# An antibody Fv against a protochlorophyllide reductase subunit B-like domain

The target is a Bacillales protein containing a light-independent protochlorophyllide reductase subunit B-like C-terminal domain.

Target sequence: MKWQDESAQLLDELMKPLPVFVRPMAKKSIKSKVEQVAQQAGAEEVNKDHVVRGYIMAAPDKSRAVTALEANQIDLSPYADLLK

Starting Fv, numbered sequentially along each chain: VH: QVQLQQSDAELVKPGASVKISCKASGYTSTNSQMHWAKQKPEQGLEWIGYININSGSTKYNEKFKGKATLTADKSSSTAYMQLNSLTSEDSAVYFCKRLDGEHWGQGTTLTVSS VL: DIQMTQSPASLSVSVGETVTITCRASENINYALAWYQQKQGKSPQLLVYAADFLADGVPSRFSGSGSGTQYSLKINSLQSEDFGSYYCQHMSESSSTFGGGTRLEIK

Predicted starting complex, target first:
């Protein structure tokens, strides 16, 4: 599935707080969730909205996810229901 | 798809040595460490140490220095653990695993019996 | 060396209950913690890595949390297949330590 450049970049930035040795496993796992979100939305490409949603799904403890997303200047208001 | 295949169960006498193998197949490009753990019946897991299959460098839990010797064959992607001077306290299941914890070998049961 | 203290050592619970297992590290491990499930006679299976990320295929009733020296694994609405043993591990490229384990049994 094709990814927008800024979406691939955001995924890489979201991996940086994790230990280096788990980043390949984490990236693979989160990429799979992101592509599932994009497919369910009927999208031809992965955008940043799909990345944010897939990332939140991978980390049930939302507080750490919020910190990482805010550090990347993501507006969280569209995701309020997912972050509850 | 990554798989870790360990050698078969061993039954040995006290004082002997044994060499357990762990062959990695499939692609794992980012970490070359193979870790080993011991689990006695109905007990917890103990970390033994690791070997970097590519460089051959090792690190041991102090408890297992002198008991375990870790080696590797880079060309076959196989790690080995030799256990020396065996006693009944060495009877356990031994696992190999990757550092990230995603892949474990099936375990090798060692029984040390007179 | 880092010591990992896991509690409780065993727990007897019914299907549908919520379970929390904890691990305390002797020093800050900065989220470098994994949780495993082990069925009797089987290899451990990764549930959680980096303290709070779920491994592939792990149901969302499992969640990891914590920071610094204190970490937890929570199982909501326990299912019959969740019985077994659970271990935390400090994950490090230089050394590693397992928690003592928690045996989760049907009440």
């Amino acid at each position: 599935m094709k990814w927008q450049d800024e979406s691939a970049q955001l995924l890489d930035e979201l991996m940086k707080p994790l230990p280096v040795f788990v980043r390949p496993m984490a990236k693979k796992s989160i990429k799979s969730k992101v592509e599932q979100v994009a497919q369910q939305a009927g999208a031809e490409e992965v955008n940043k909205d799909h990345v944010v949603r897939g990332y939140i799904m991978a980390a049930p403890d939302k507080s750490r996810a919020v910190t990482a997303l805010e550090a990347n200047q993501i507006d969280l208001s569209p995701y309020a229901d997912l972050l509850k | 798809q990554v798989q870790l295949q360990q050698s078969d169960a061993e039954l040995v006498k006290p004082g002997a040595s044994v060499k357990i193998s762990c062959k990695a197949s499939g692609y794992t490009s980012t970490n070359s460490q193979m870790h080993w753990a011991k689990q006695k019946p109905e007990q917890g897991l103990e970390w033994i140490g690791y070997i970097n299959i590519n460089s051959g460098s090792t690190k041991y839990n102090e408890k297992f220095k002198g008991k375990a010797t870790l080696t590797a064959d880079k060309s076959s992607s196989t790690a080995y653990m030799q256990l020396n001077s065996l006693t009944s306290e060495d009877s356990a299941v031994y696992f190999c695993k990757r550092l990230d914890g995603e892949h474990w070998g099936q375990g090798t049961t060692l029984t040390v019996s007179s | 060396d880092i010591q990992m203290t896991q509690s409780p050592a065993s727990l007897s619970v019914s299907v549908g209950e919520t379970v929390t297992i904890t691990c305390r590290a002797s020093e800050n491990i900065n989220y470098a913690l994994a949780w495993y499930q082990q069925k009797q006679g089987k290899s451990p299976q990764l549930l959680v890595y980096a303290a709070d990320f779920l491994a592939d295929g792990v149901p969302s009733r499992f969640s990891g949390s914590g920071s610094g020296t204190q970490y937890s694994l929570k199982i909501n609405s326990l299912q019959s297949e969740d019985f077994g043993s659970y271990y935390c591990q400090h994950m490090s490229e230089s050394s590693s330590t397992f928690g003592g384990g928690t045996r989760l049994e049907i009440k």

All structures and binding effects described here are computed predictions, not laboratory measurements.

## The light-chain CDR-L2 and CDR-L3 loops

Round 1 changes light-chain aspartate 52 to serine in CDR-L2 and methionine 91 to glutamine in CDR-L3. Put simply, the pair is predicted to make the binder stick more tightly. Asp52 forms a salt bridge with target Arg64 but sits near the like charge of target Asp61. Neutral serine hydrogen-bonds to Arg64 and rests against Asp61, while Gln91 keeps methionine's contact with target Phe21. Easing repulsion may help, though neither substitution is tested alone here. Both enter the current lead.

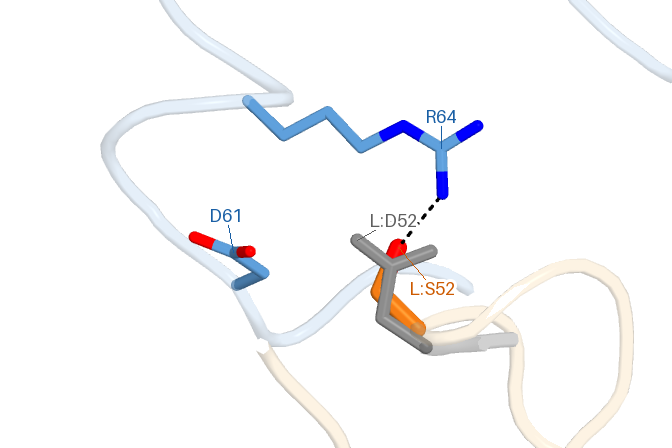
Light-chain aspartate 52 to serine beside target Asp61 and Arg64, with the old side chain gray, the new one orange and target residues blue. These views use one predicted model apiece and draw its polar contacts as dashes; the text goes by what most predictions agree on, which may be fewer bonds.

Round 2 takes light-chain glutamine 91 to proline, and the binder ends up with about the same predicted binding. Proline also lies against target Phe21. Elsewhere, light-chain Glu93 leaves that ring and heavy-chain Glu102 gains a salt bridge to target Lys28, changes that may offset each other. Gln91 stays.

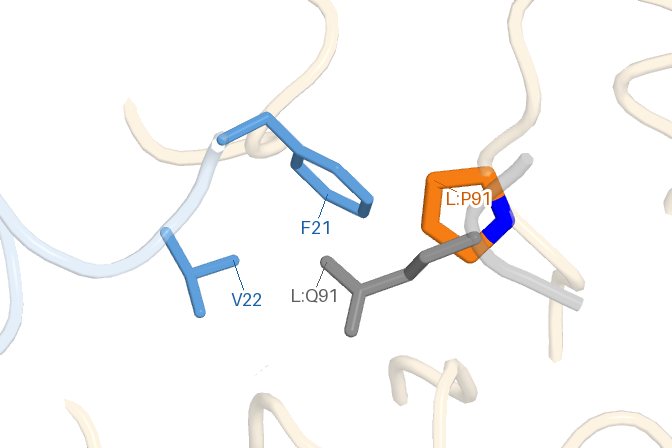
Light-chain glutamine 91 to proline, with target Phe21 and Val22.

## The contacts of CDR-H3, CDR-L2 and CDR-L3

Round 3 combines heavy-chain aspartate 100 to phenylalanine with light-chain phenylalanine 53 to tyrosine. The computed call is far worse. In the current lead, Asp100 in CDR-H3 touches target Met25, and Phe53 in CDR-L2 nestles among target Leu18, Ile30, Tyr55 and Ala59. The variant cannot be placed reliably on the target, so its contacts are unknown. Extra bulk at 100 or a hydroxyl in greasy surroundings at 53 could be responsible. Neither is kept.

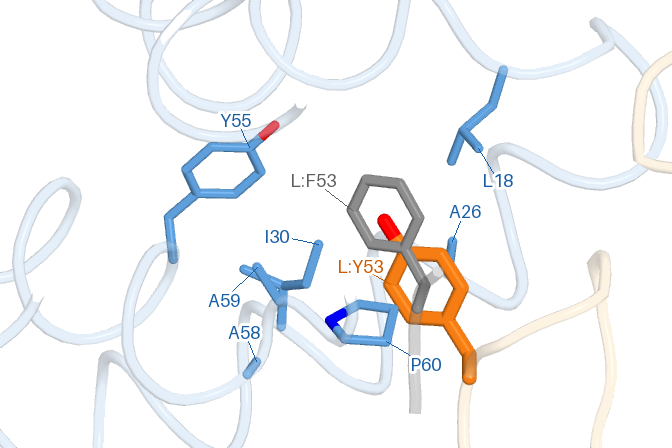
Light-chain phenylalanine 53 to tyrosine, with target Leu18, Ile30, Tyr55 and their neighbors.

The change in round 4 is heavy-chain glutamate 102 to aspartate, and the modelled hold becomes far looser. Glu102 lies against target Met25, whereas aspartate only grazes it. Light-chain Tyr49 also loses target Val22. The charge is the same but the side chain is one methylene shorter, which suggests that reach matters here. Glu102 remains.

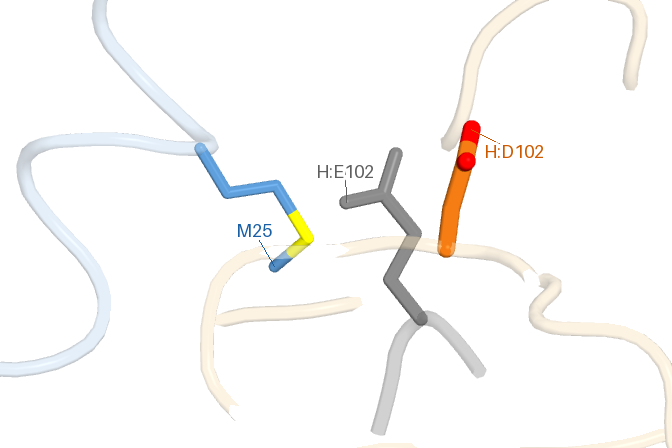
Heavy-chain glutamate 102 to aspartate, beside target Met25.

Round 5 turns light-chain glutamate 93 to alanine. Think of this as a predicted downgrade. Glu93 in CDR-L3 leans on target Phe21, while alanine makes no lasting contact. A charged residue can still offer its carbon stem to an aromatic ring, and a lone methyl probably falls short. Glu93 is retained.

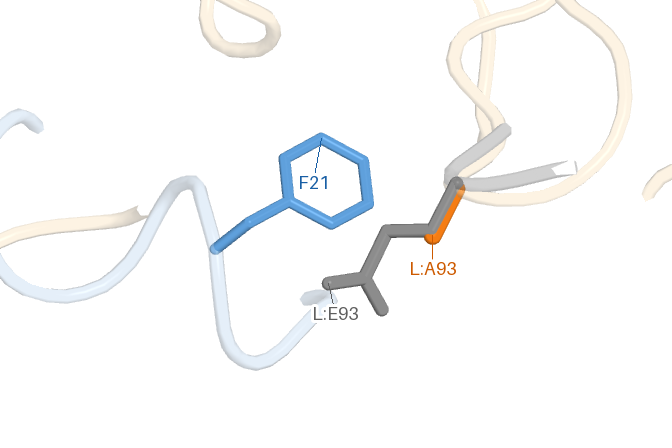
Light-chain glutamate 93 to alanine, beside target Phe21.

## The light chain near target Arg64

Round 6 pairs light-chain tyrosine 31 to tryptophan with aspartate 56 to threonine. Together they are predicted to underperform the current lead. In CDR-L1, either ring at 31 lies against target Arg64. In CDR-L2, Thr56 keeps aspartate's hydrogen bond to target Ser29 but fits less closely against it. These small differences do not clearly explain the loss, and both substitutions are dropped.

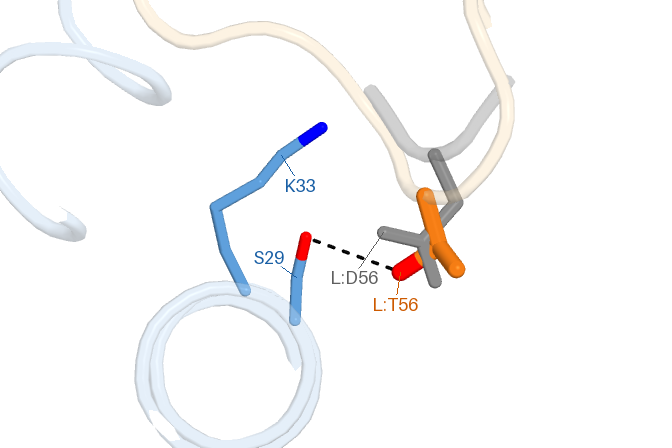
Light-chain aspartate 56 to threonine, with target Ser29 and Lys33.

Round 7 changes light-chain tyrosine 31 to glutamine and serine 52 to glutamate. In short, the binder is expected to stick less tightly. Gln31 hardly reaches target Arg64, where tyrosine offers a flat face. Glu52 makes a salt bridge to Arg64 and touches target Pro60, but brings negative charge near target Asp61. Light-chain Ala50 loses its backbone hydrogen bond to Arg64, and light-chain Phe53 trades target Ile30 and Tyr55 for Pro60. The new bridge apparently cannot repay these losses, so the current lead stands.

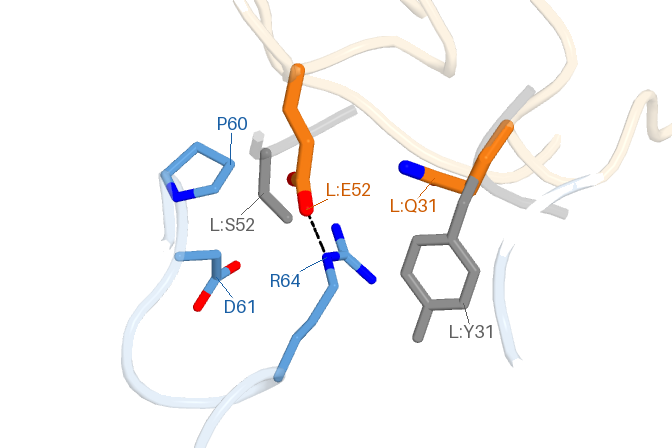
Light-chain serine 52 to glutamate and tyrosine 31 to glutamine, with target Pro60, Asp61 and Arg64.

With round 8's light-chain tyrosine 31 to tryptophan and leucine 54 to alanine, the binder ends up binding worse in the prediction. Trp31 again meets target Arg64. Leu54 rests on target Pro60 and shares a backbone hydrogen bond with target Ala58; alanine loses both, merely brushing target Ser29 and Ala58. Trimming a side chain may thus disturb a backbone contact, although Trp31, common to rounds 6 and 8, could also be at fault. Neither is adopted.

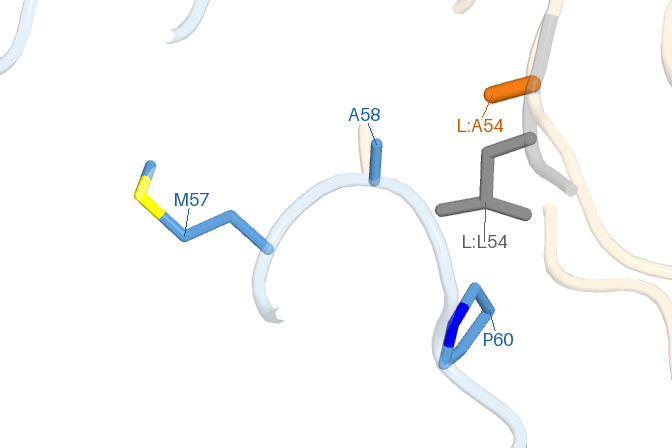
Light-chain leucine 54 to alanine, with target Met57, Ala58 and Pro60.

Round 9 tries light-chain tyrosine 31 to histidine alone, and the predicted call is no real difference. Histidine preserves the contact with target Arg64. A single flat ring seems sufficient against arginine's planar guanidinium group, without tyrosine's hydroxyl. Tyr31 stays.

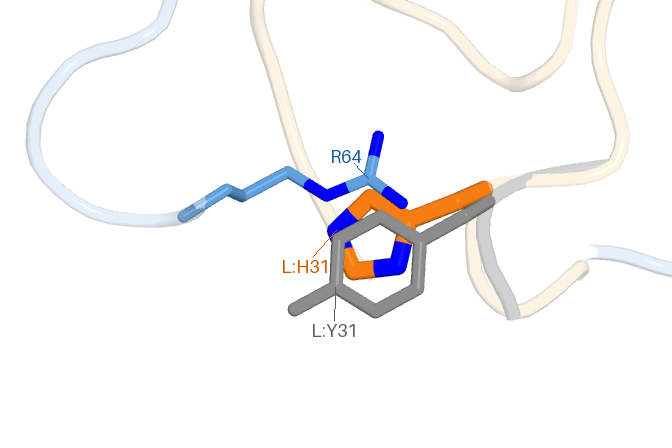
Light-chain tyrosine 31 to histidine, beside target Arg64.

## The target pocket around Leu18 and Ile30

In round 10 the change is light-chain phenylalanine 53 to isoleucine, and the predicted grip is far looser. Phenylalanine spans target Leu18, Ile30, Tyr55 and Ala59, while isoleucine reaches only Leu18. Hydrophobicity alone appears insufficient, since a short, branched side chain cannot cover what a ring does. The substitution is discarded.

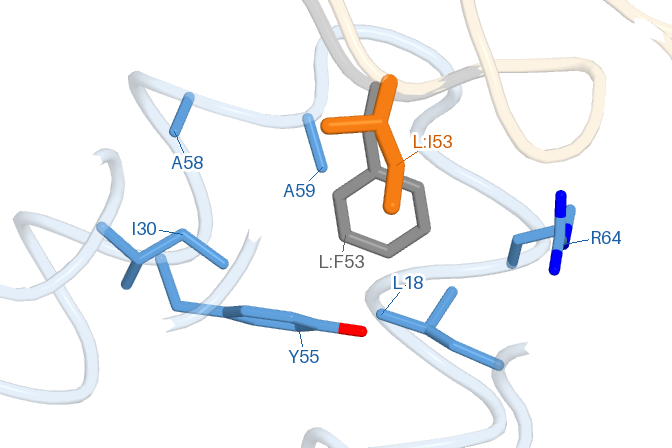
Light-chain phenylalanine 53 to isoleucine, with target Leu18, Ile30, Tyr55, Ala59 and nearby residues.

Round 11 takes light-chain phenylalanine 53 to tryptophan, which counts as a predicted upgrade. The indole keeps target Leu18, Ile30 and Ala59, gives up Tyr55, and adds Ala26 and Pro60. Light-chain Tyr49 gains a hydrogen bond to the backbone of Ala26. Light-chain Ser52 shifts from target Asp61 to Pro60, and both it and light-chain Ala50 lose their hydrogen bonds to target Arg64. Fuller coverage of the pocket plausibly outweighs those polar losses. Trp53 joins the current lead.

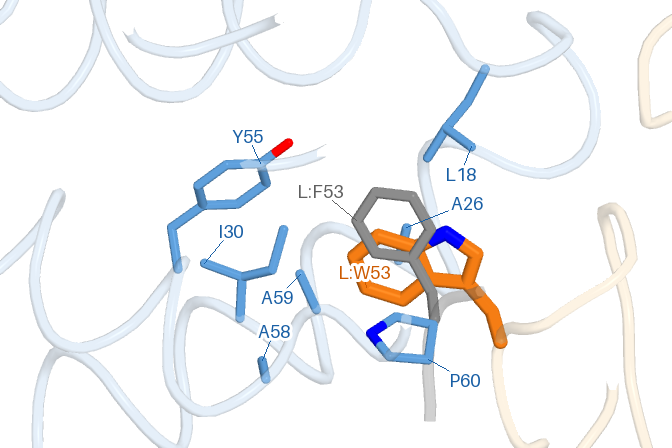
Light-chain phenylalanine 53 to tryptophan, with target Leu18, Ala26, Ile30, Ala59, Pro60 and their neighbors.

## The target helix bearing Phe21 and Met25

Round 12 combines heavy-chain glutamate 102 to leucine with light-chain aspartate 56 to glycine. The pair is computed to match the current lead. Leucine maintains the contact with target Met25. Asp56, which by now forms a salt bridge with target Lys28, gives way to a glycine with no stable contact. Either both charges are dispensable or the effects cancel. Neither is carried forward.

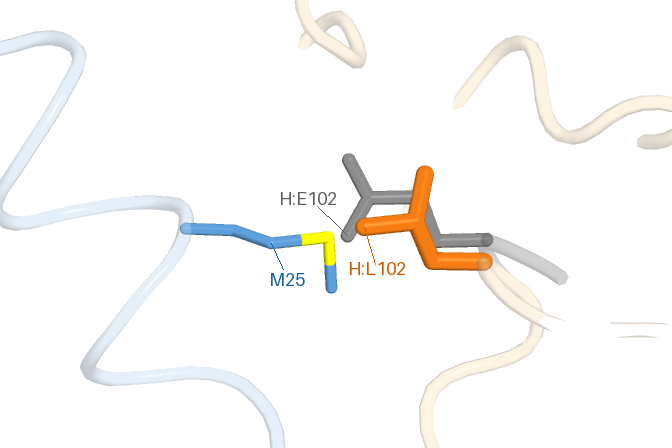
Heavy-chain glutamate 102 to leucine, beside target Met25.

Round 13 changes heavy-chain glutamate 102 to proline. Put simply, the binder is predicted to stick less tightly. Proline still touches target Met25, but heavy-chain Asp100 no longer does. Proline's constrained backbone may reshape CDR-H3, costing a neighbor its contact. Glu102 stays.

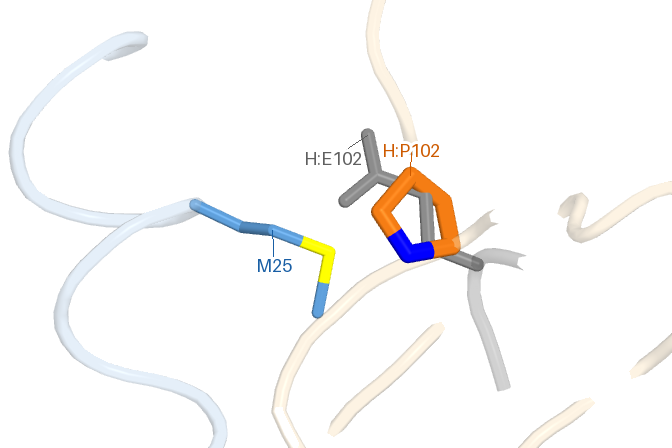
Heavy-chain glutamate 102 to proline, beside target Met25.

As for round 14, heavy-chain asparagine 31 to phenylalanine and aspartate 100 to leucine leave the binder with worse expected binding. Leu100 extends aspartate's contact with target Met25 to Phe21 and Val22. However, Asn31 in CDR-H1 touches Phe21 and its replacement finds no steady partner, while light-chain Glu93 also loses Phe21. A gain at one position can evidently come with losses around it, though the blame cannot be divided. Both are set aside.

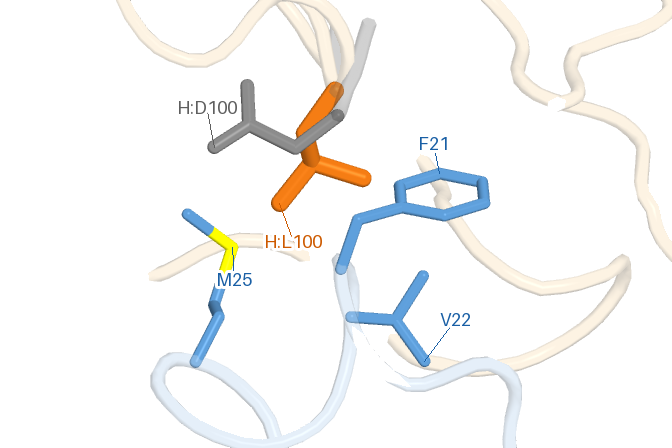
Heavy-chain aspartate 100 to leucine, with target Phe21, Val22 and Met25.

Round 15 brings light-chain alanine 32 to tyrosine and serine 92 to threonine. The computed call is better. Neither original residue holds a steady contact with the target. Tyr32 in CDR-L1 now lies against target Pro19 and Phe21, and Thr92 in CDR-L3 skims Phe21. Aromatic rings pair well with proline and phenylalanine, making tyrosine the likelier contributor, but it is not tested alone. Both enter the current lead.

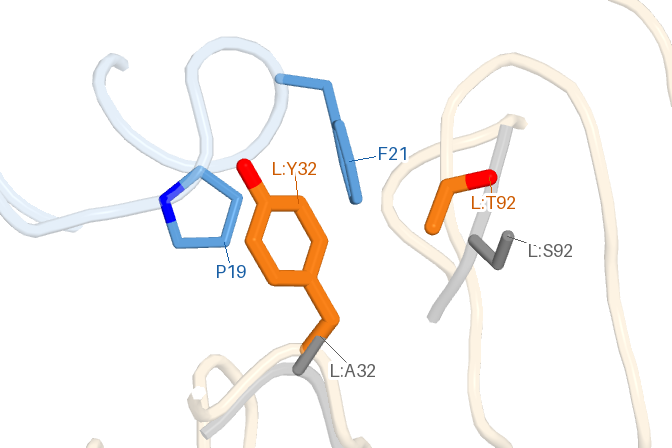
Light-chain alanine 32 to tyrosine and serine 92 to threonine, with target Pro19 and Phe21.

## The target loop at Pro60 and Asp61

Round 16 returns light-chain serine 52 to aspartate, and the modelled hold is neither tighter nor looser. Both residues touch target Pro60. Aspartate restores the salt bridge with target Arg64 along with the like charge near target Asp61, and the two may cancel. This cautions against crediting round 1 to serine alone, although the surroundings have since changed. Ser52 stays.

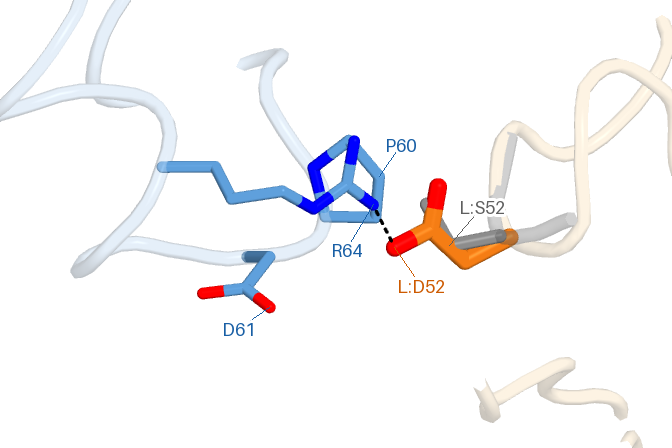
Light-chain serine 52 to aspartate, with target Pro60, Asp61 and Arg64.

## What the target wants from a binder

The best design overall comes from round 15. It carries light-chain Tyr32, Ser52, Trp53, Gln91 and Thr92 with an unchanged heavy chain. It is predicted to bind far better than the start, and its interface is modelled with confidence.

Final Fv: VH: QVQLQQSDAELVKPGASVKISCKASGYTSTNSQMHWAKQKPEQGLEWIGYININSGSTKYNEKFKGKATLTADKSSSTAYMQLNSLTSEDSAVYFCKRLDGEHWGQGTTLTVSS VL: DIQMTQSPASLSVSVGETVTITCRASENINYYLAWYQQKQGKSPQLLVYAASWLADGVPSRFSGSGSGTQYSLKINSLQSEDFGSYYCQHQTESSSTFGGGTRLEIK

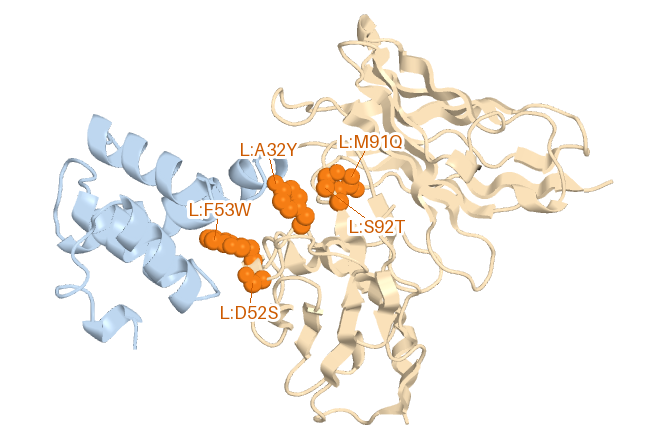
The final complex, with the target pale blue, the binder pale orange and side chains that differ from the start as orange spheres.

The predictions chiefly favor covering the target's nonpolar surface. Light-chain position 53 wants a large aromatic, best of all tryptophan, against target Leu18, Ala26, Ile30, Ala59 and Pro60. Target Phe21 is best surrounded, here by light-chain Tyr32, Gln91 and Glu93 and heavy-chain Leu99 and Asp100. Target Met25 meets light-chain framework residues Leu46 and Tyr49, and favors a side chain with reach at heavy-chain 102, such as glutamate or perhaps leucine. Target Arg64 suits tyrosine or histidine at light-chain 31.

The predictions disfavor shortening light-chain 53 or 93, and placing aspartate or proline at heavy-chain 102. Bulky hydrophobics at heavy-chain 100, tryptophan at light-chain 31 and alanine at light-chain 54 also warrant caution, though each fares worse only in combination. A salt bridge from light-chain 52 to target Arg64 brings no predicted gain, probably because target Asp61 lies so close.